# Fitting a minibinder to an Acinetobacter DUF1330 protein

This site on the DUF1330 domain-containing protein from Acinetobacter posed a mixed chemical problem. Lysines and arginines lay close to aromatic side chains and a stretch of exposed loop backbone, so a binder had to cover nonpolar surface while accommodating groups that would otherwise interact with water. All structures here were predicted, and every binding outcome was computed from those models rather than measured.

Target sequence: MSAYIILIRKELKNKDEMKTYTTLARQASQGFNAEPIVFYGQSIALENIESDGVAIIKFSSMQEAQDWYRSDAYQQAKKHRDLAGEYIVILTEGLS

Starting 64-residue minibinder: SHPKSKLLKELHASLNFEELVVYDAAMFDIRQEWPKKGKGLSIDEFQEKNIDEVIEYIKREIAK

The two are predicted to dock like this:
């Protein structure tokens, strides 16, 4: 069962920290079957939230996505994401 | 004829991952100008009104 990390960026505050995060997060994902399938294109907050962008990363399983999120490499990247802006992050299982 | 917002979609769709990171950072710069130049407009309206400048700025940032 595929799994998806959904990052809803409520507000970007520091683009340099965002760039650093993205570089480190991509490096952290190299040991995983992680595929960006949505990456900050046009998005519309239709209800109940303000957002300036959305990313969705596909993984081969819920366990793989959890292992990535908990990895030391990703957690170091996340320190920069915390400085870069405000996010809501959800991991969910797909249909197939 | 293309709506102006379609030009942004076409640009975004043409970019590789490294260029998408630059695109996102450039859109942040444009969003910082929105309170100064776009009073009374949504961010989508601001971008559409200024689409030629937006596209040119993004392309310059990518070309660096």
């Amino acid at each position: 069962m595929s799994a998806y990390i959904i990052l809803i960026r409520k507000e970007l505050k520091n683009k340099d920290e965002m760039k650093t995060y993205t570089t480190l997060a991509r490096q952290a994902s190299q040991g995983f079957n992680a595929e960006p399938i949505v990456f900050y294109g046009q998005s519309i907050a239709l209800e109940n939230i303000e957002s300036d962008g959305v990313a969705i990363i596909k993984f081969s399983s819920m366990q793989e996505a959890q292992d990535w999120y908990r990895s030391d490499a990703y957690q170091q990247a996340k320190k920069h994401r915390d400085l870069a802006g405000e996010y809501i992050v959800i991991l969910t299982e797909g249909l197939s | 004829s293309h709506p102006k917002s379609k030009l942004l979609k076409e640009l975004h769709a043409s970019l590789n991952f490294e260029e998408l990171v630059v695109y996102d950072a450039a859109m942040f710069d444009i969003r910082q100008e929105w309170p100064k130049k776009g009073k009374g407009l949504s961010i989508d309206e601001f971008q559409e009104k200024n689409i030629d400048e937006v596209i040119e700025y993004i392309k310059r940032e990518i070309a660096k």

Each variant was made from the working design, meaning the best one up to that point, and compared with it. Mutations always refer to the binder.

## The aromatic patch and the neighboring loop

F17Q was predicted to weaken binding. Phe17, on the binder's second helix, had rested against target Thr22, Arg26 and Phe39, whereas the glutamine variant could not be placed reliably on the target. There were therefore no new contacts to interpret, but a flexible amide was probably a poor substitute for a broad nonpolar ring. Phe17 was kept.

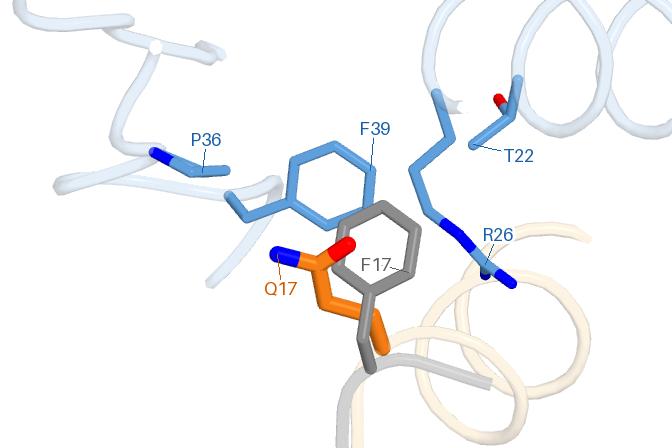
F17Q is shown with the old side chain in gray, the new one in orange, and target Thr22, Arg26, Pro36 and Phe39 in blue. In every panel, a dashed line is a polar contact in that particular model; only those that persist from model to model count as bonds in the text.

K9S was computed to be favorable and entered the working design. Lys9, on the binder's first helix, had hydrogen-bonded to target Gln42, which the serine only grazed. Meanwhile, binder Ser5 gained a backbone hydrogen bond to Gln42, and binder Arg31 formed a salt bridge with target Asp52. Removing a long, positive side chain may have let the helix settle more comfortably against the loop.

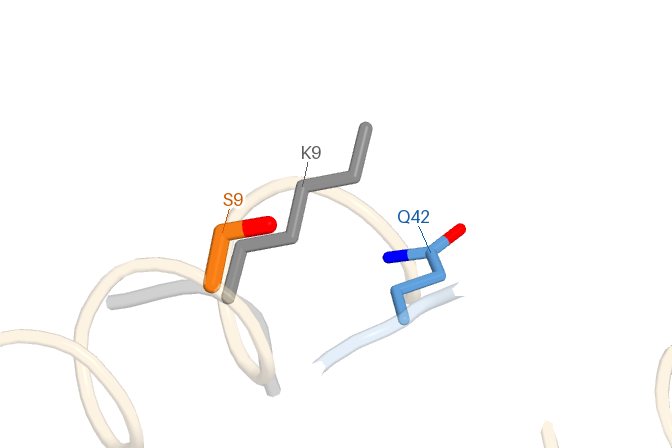
K9S is shown beside target Gln42.

## The charges along the target helix

E18D left predicted binding essentially unchanged. In the working design, binder Glu18 made only marginal contact with target Arg26, while the shorter aspartate formed a salt bridge with it. An ion pair at a protein surface often gains little more than it pays in lost hydration, which could explain the flat result. Glu18 stayed in place.

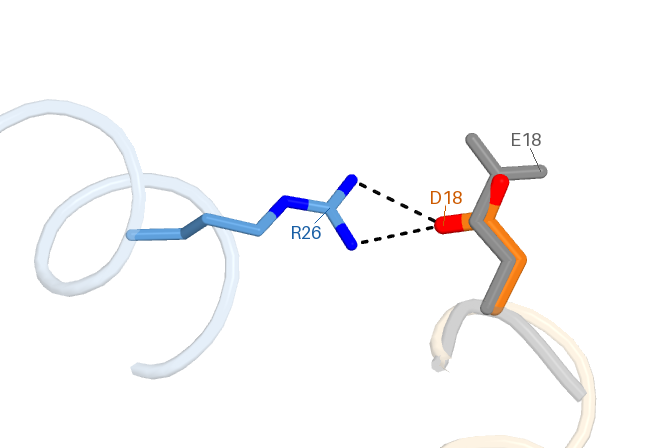
E18D is shown near target Arg26.

D29E produced a large predicted loss and was discarded. Binder Asp29 had both nestled against target Lys15 and paired with its charge. Glutamate preserved the salt bridge but gave up the packing, and binder Ala25 and Arg31 also lost their packing against target Lys15 and Asp52, respectively. The extra methylene may have pushed this end of the helix away, a reminder that conserving charge need not conserve fit.

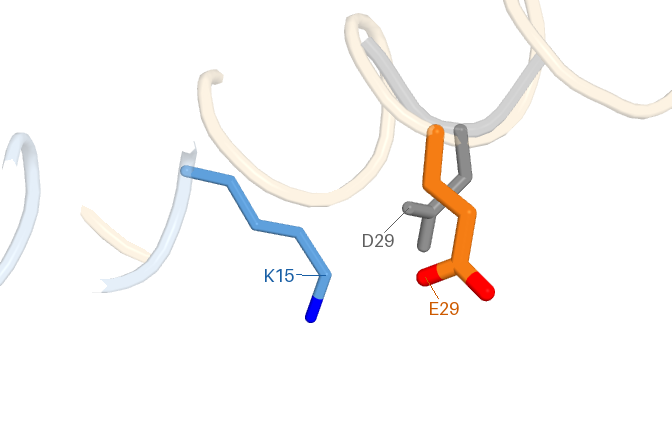
D29E is shown with target Lys15.

## The surface around target Thr22 and Phe39

F17V and V21M together reduced predicted binding. Binder Val17 still reached target Arg26 and Phe39 but lacked the phenylalanine's contact with Thr22. Binder Met21 touched target Lys19 and Thr22, just as valine had, and binder Asp24 lost contact with target Met18. Thinner coverage of the patch was a plausible cause, although the effects of the two mutations could not be separated. Neither was retained.

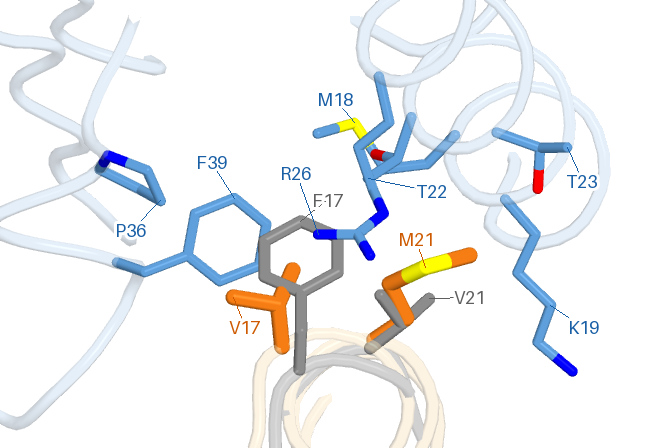
F17V and V21M are shown among target residues including Lys19, Thr22, Arg26 and Phe39.

F17W was computed to be unfavorable, so phenylalanine remained. The indole kept the contacts with target Arg26 and Phe39 and reached Pro36, but it no longer touched Thr22. Valine had lost that same contact, which suggested that the shape of the side chain mattered here more than sheer hydrophobic bulk.

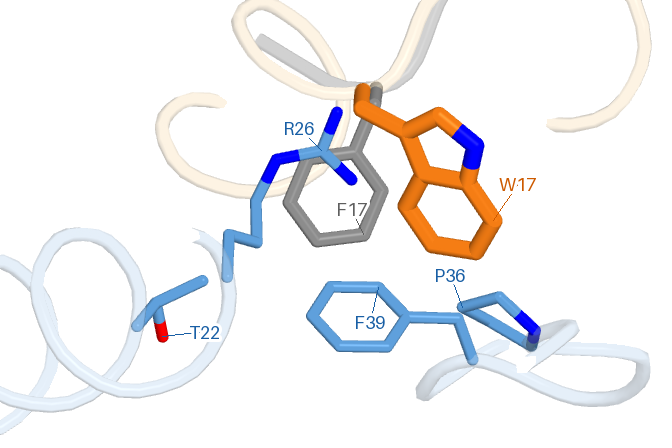
F17W is shown against target Thr22, Arg26, Pro36 and Phe39.

## The binder's first helix and the target loop

S5L was predicted to strengthen binding and joined K9S in the working design. Binder Ser5 had hydrogen-bonded to target Gln42 through its backbone and side chain, whereas leucine merely brushed that residue. Farther away, binder Arg31 lost its salt bridge with target Asp52 but also escaped a close approach to the like-charged target Arg9. Relief of that repulsion, or leucine's greater preference for helices, may have helped. The local contacts alone did not explain the gain.

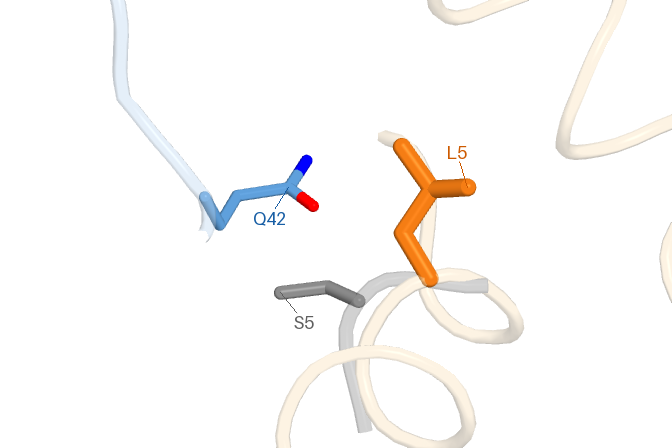
S5L is shown next to target Gln42.

With H12F, predicted binding was reduced. Binder His12 had lain against target Tyr40 and Gly41 while hydrogen-bonding to the backbone of Phe39 and Gly41. Phenylalanine reproduced the packing, but its ring had no nitrogens to make those bonds, probably leaving the covered backbone short of polar partners. Binder Arg31 also regained both its salt bridge with target Asp52 and its proximity to target Arg9. The working design kept histidine.

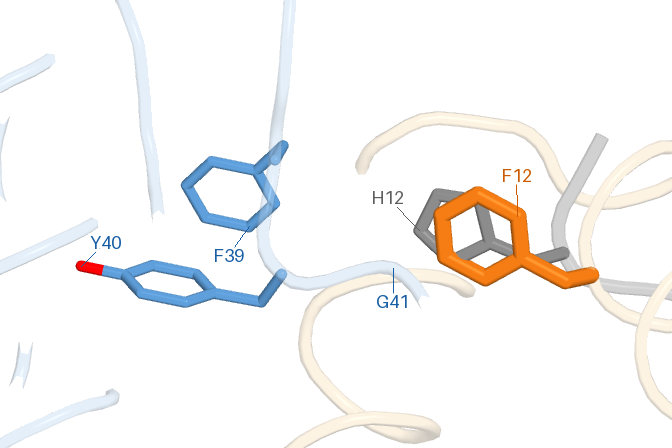
H12F is shown alongside target Phe39, Tyr40 and Gly41.

## The binder's second and third helices

A25E gave a predicted loss and was set aside. The small binder Ala25 had sat against target Lys15, while glutamate leaned on Lys19 instead, without forming a salt bridge. Binder Ser9 gained a hydrogen bond to target Gln42 and binder Val21 reached target Phe39, but binder Asp24 lost target Met18 and binder Arg31 approached target Arg9. The nearby lysines apparently did not compensate for putting a larger, charged group in this space.

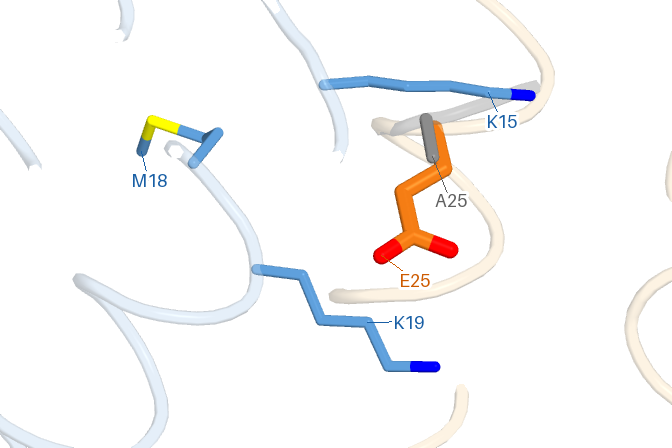
A25E is shown with target Lys15, Met18 and Lys19.

E18D combined with I43F improved predicted binding, and both mutations were carried forward. Binder position 18 formed a salt bridge with target Arg26 before and after, while position 43, on the third helix, had no persistent target contact as either residue. Binder Ser9 picked up a hydrogen bond to target Gln42, binder Val21 met target Phe39, and binder Asp24 parted from target Met18.

Those same shifts had accompanied A25E, so they were not a sufficient explanation. Phe43 might have altered packing within the binder, but E18D had been tried alone only in an earlier background, and neither mutation could be given the credit.

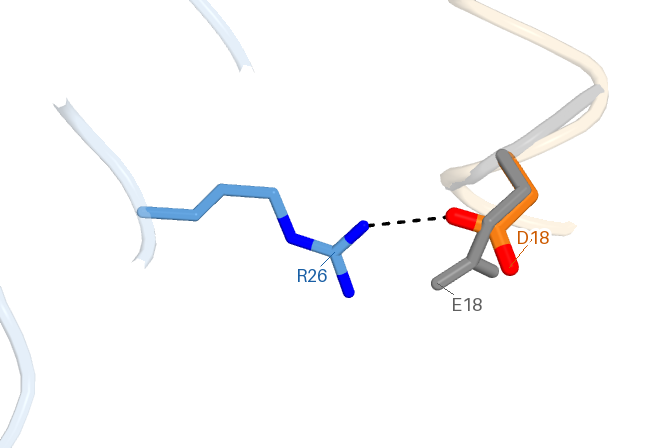
The E18D mutation of this pair is shown with target Arg26.

R60K made no appreciable difference to predicted binding and was not adopted. Neither arginine nor lysine at this position on the binder's third helix consistently touched the target. A swap that preserved charge outside the interface presumably gave the target little to respond to.

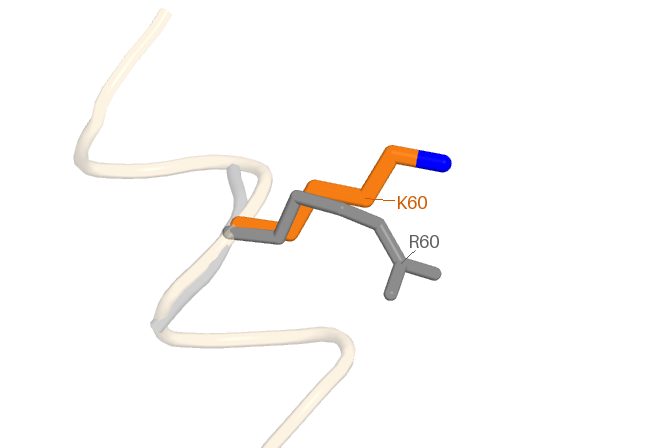
R60K is shown with no target residue close enough to be drawn.

## Polar and nonpolar contacts across the binding face

H12L together with D29W was computed to be strongly unfavorable. Binder His12 had supplied hydrogen bonds to the backbone of target Phe39 and Gly41, and binder Asp29 had paired with target Lys15. The variant yielded no dependable bound arrangement and was dropped. Leucine could not form those hydrogen bonds and tryptophan carried no negative charge, so either change, or both, could have been responsible.

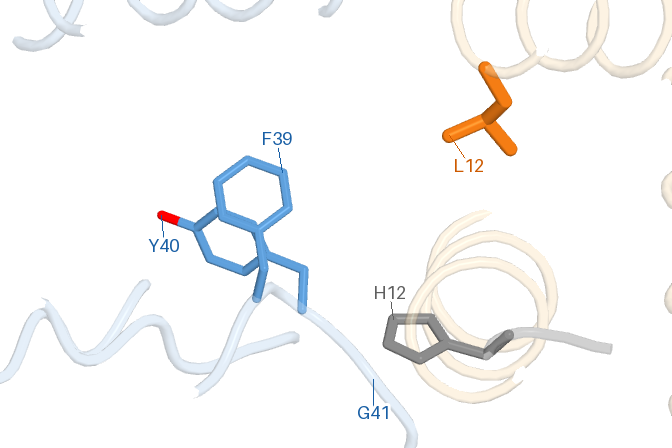
H12L is shown near target Phe39, Tyr40 and Gly41, with the variant laid onto the earlier design's pose.

After D18Q, predicted binding was about the same. The salt bridge from binder Asp18 to target Arg26 disappeared and glutamine found no lasting partner, while binder Asp24 regained contact with target Met18. Taken with the neutral result for E18D alone, this suggested that the ion pair contributed little. Asp18 remained in the working design.

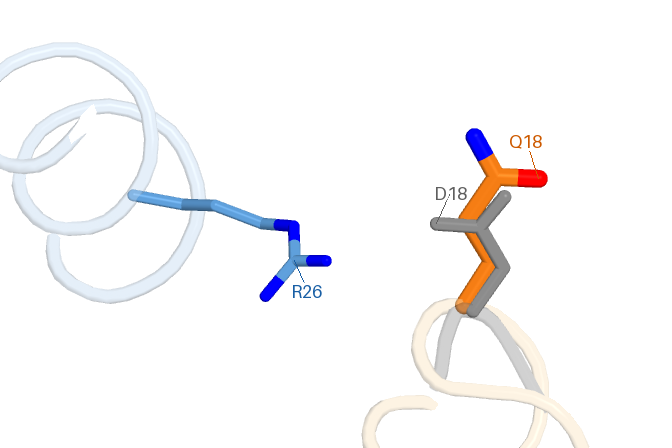
D18Q is shown beside target Arg26.

V21F with D24E was predicted to weaken binding greatly, and neither was kept. Binder Val21 had touched target Phe39, and the larger ring also reached the target's Thr22, Ala25 and Arg26. Binder Glu24 preserved the aspartate's salt bridge with target Arg9 and its contact with Tyr40.

The whole binder shifted, however. Its Phe17 now met target Ala34 and Ile57, and its Asp18 lay against target Arg26. At the loop, binder Ser9 lost its hydrogen bond to Gln42, and binder His12 lost its Tyr40 packing and its bond to the Gly41 backbone. The added bulk of one or both mutations may have levered the first helix out of position, at a cost the new contacts did not repay.

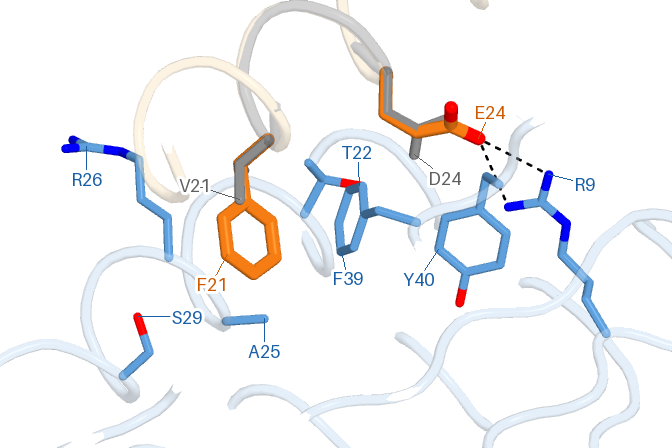
V21F and D24E are shown with target residues including Arg9, Thr22, Arg26, Phe39 and Tyr40, with the old binder laid onto the new pose.

F17M plus D24Y resulted in a predicted loss. Binder Met17 kept contact with target Pro36 and Phe39 but let go of Thr22 and Arg26. Binder Tyr24 gave up the salt bridge to target Arg9, instead lying against Arg9, Met18 and Tyr40 and hydrogen-bonding to the backbone of Tyr40 and Asp52.

Binder His12 also rearranged, trading its bonds to the backbone of target Phe39 and Gly41 for a bond to that of Tyr40, and its packing against Tyr40 for Gln42. The missing ring, the missing charge and the altered loop contacts could each have contributed. The pair was not carried forward.

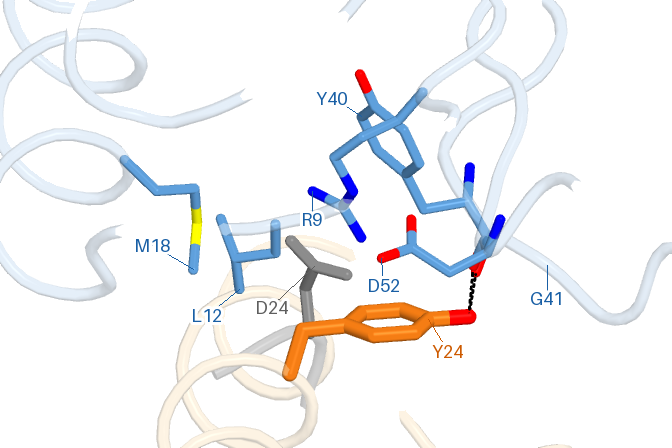
The D24Y mutation of this pair is shown among target residues including Arg9, Met18, Tyr40 and Asp52.

H12L and V21S sharply reduced predicted binding and were rejected. Binder Leu12 rested on target Gly41 and Gln42, without the histidine's backbone hydrogen bonds or Tyr40 contact. Binder Ser21 only skimmed target Thr22 and Phe39, where valine had packed against the latter. Binder Tyr23 gained contact with target Gly41, while binder Ala25 lost target Lys15. The variant probably suffered from losing polar and nonpolar complementarity together, though the share of each remained unknown.

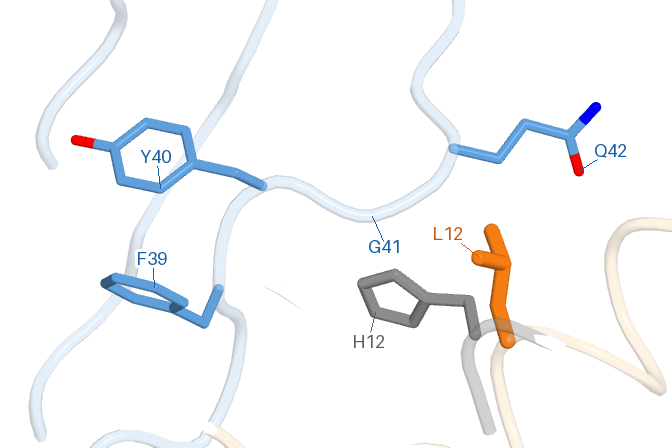
The H12L mutation of this pair is shown with target Phe39, Tyr40, Gly41 and Gln42.

## The interface as a whole

The best design carried S5L, K9S, E18D and I43F. Its predicted binding was much improved over the start, and its interface was modelled with confidence.

Final sequence: SHPKLKLLSELHASLNFDELVVYDAAMFDIRQEWPKKGKGLSFDEFQEKNIDEVIEYIKREIAK

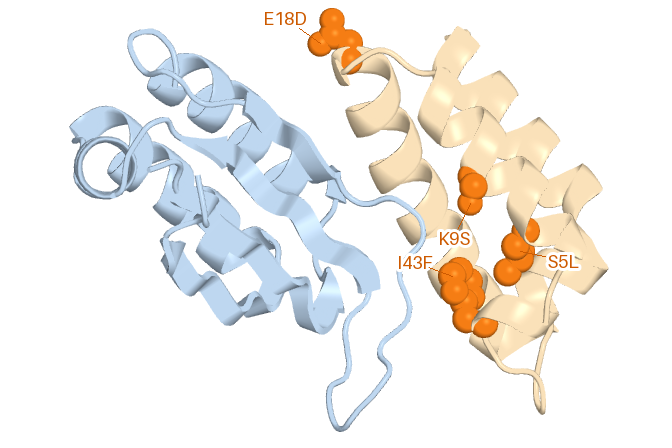
The final complex is shown with the target in pale blue, the binder in pale orange, and the side chains that differ from the start as orange spheres.

The predictions favored histidine at binder position 12, where it could both pack against the target loop and hydrogen-bond to the backbone of Phe39 and Gly41. At position 17 they favored phenylalanine, spanning target Thr22, Arg26, Pro36 and Phe39. Beside target Lys15, they preferred a small alanine at binder position 25 and a short acid, aspartate, at 29.

Binder Val21 against target Phe39 and binder Asp24 against target Arg9 also appeared worth keeping, though they were changed only in pairs of mutations. The binder's Leu20, Phe28 and Arg31 were never varied, but completed the modelled interface at target Phe39, the Leu12 to Lys15 stretch and Asp52, respectively. At the edge near target Gln42, leucine at binder position 5 and serine at 9 were preferred, while positions 18 and 60 tolerated the substitutions tried.

The predictions argued against replacing binder His12 with a purely nonpolar residue, reshaping the ring at 17, or lengthening side chains along the closely fitted face of the second helix, even when the charge looked suitable or new contacts appeared.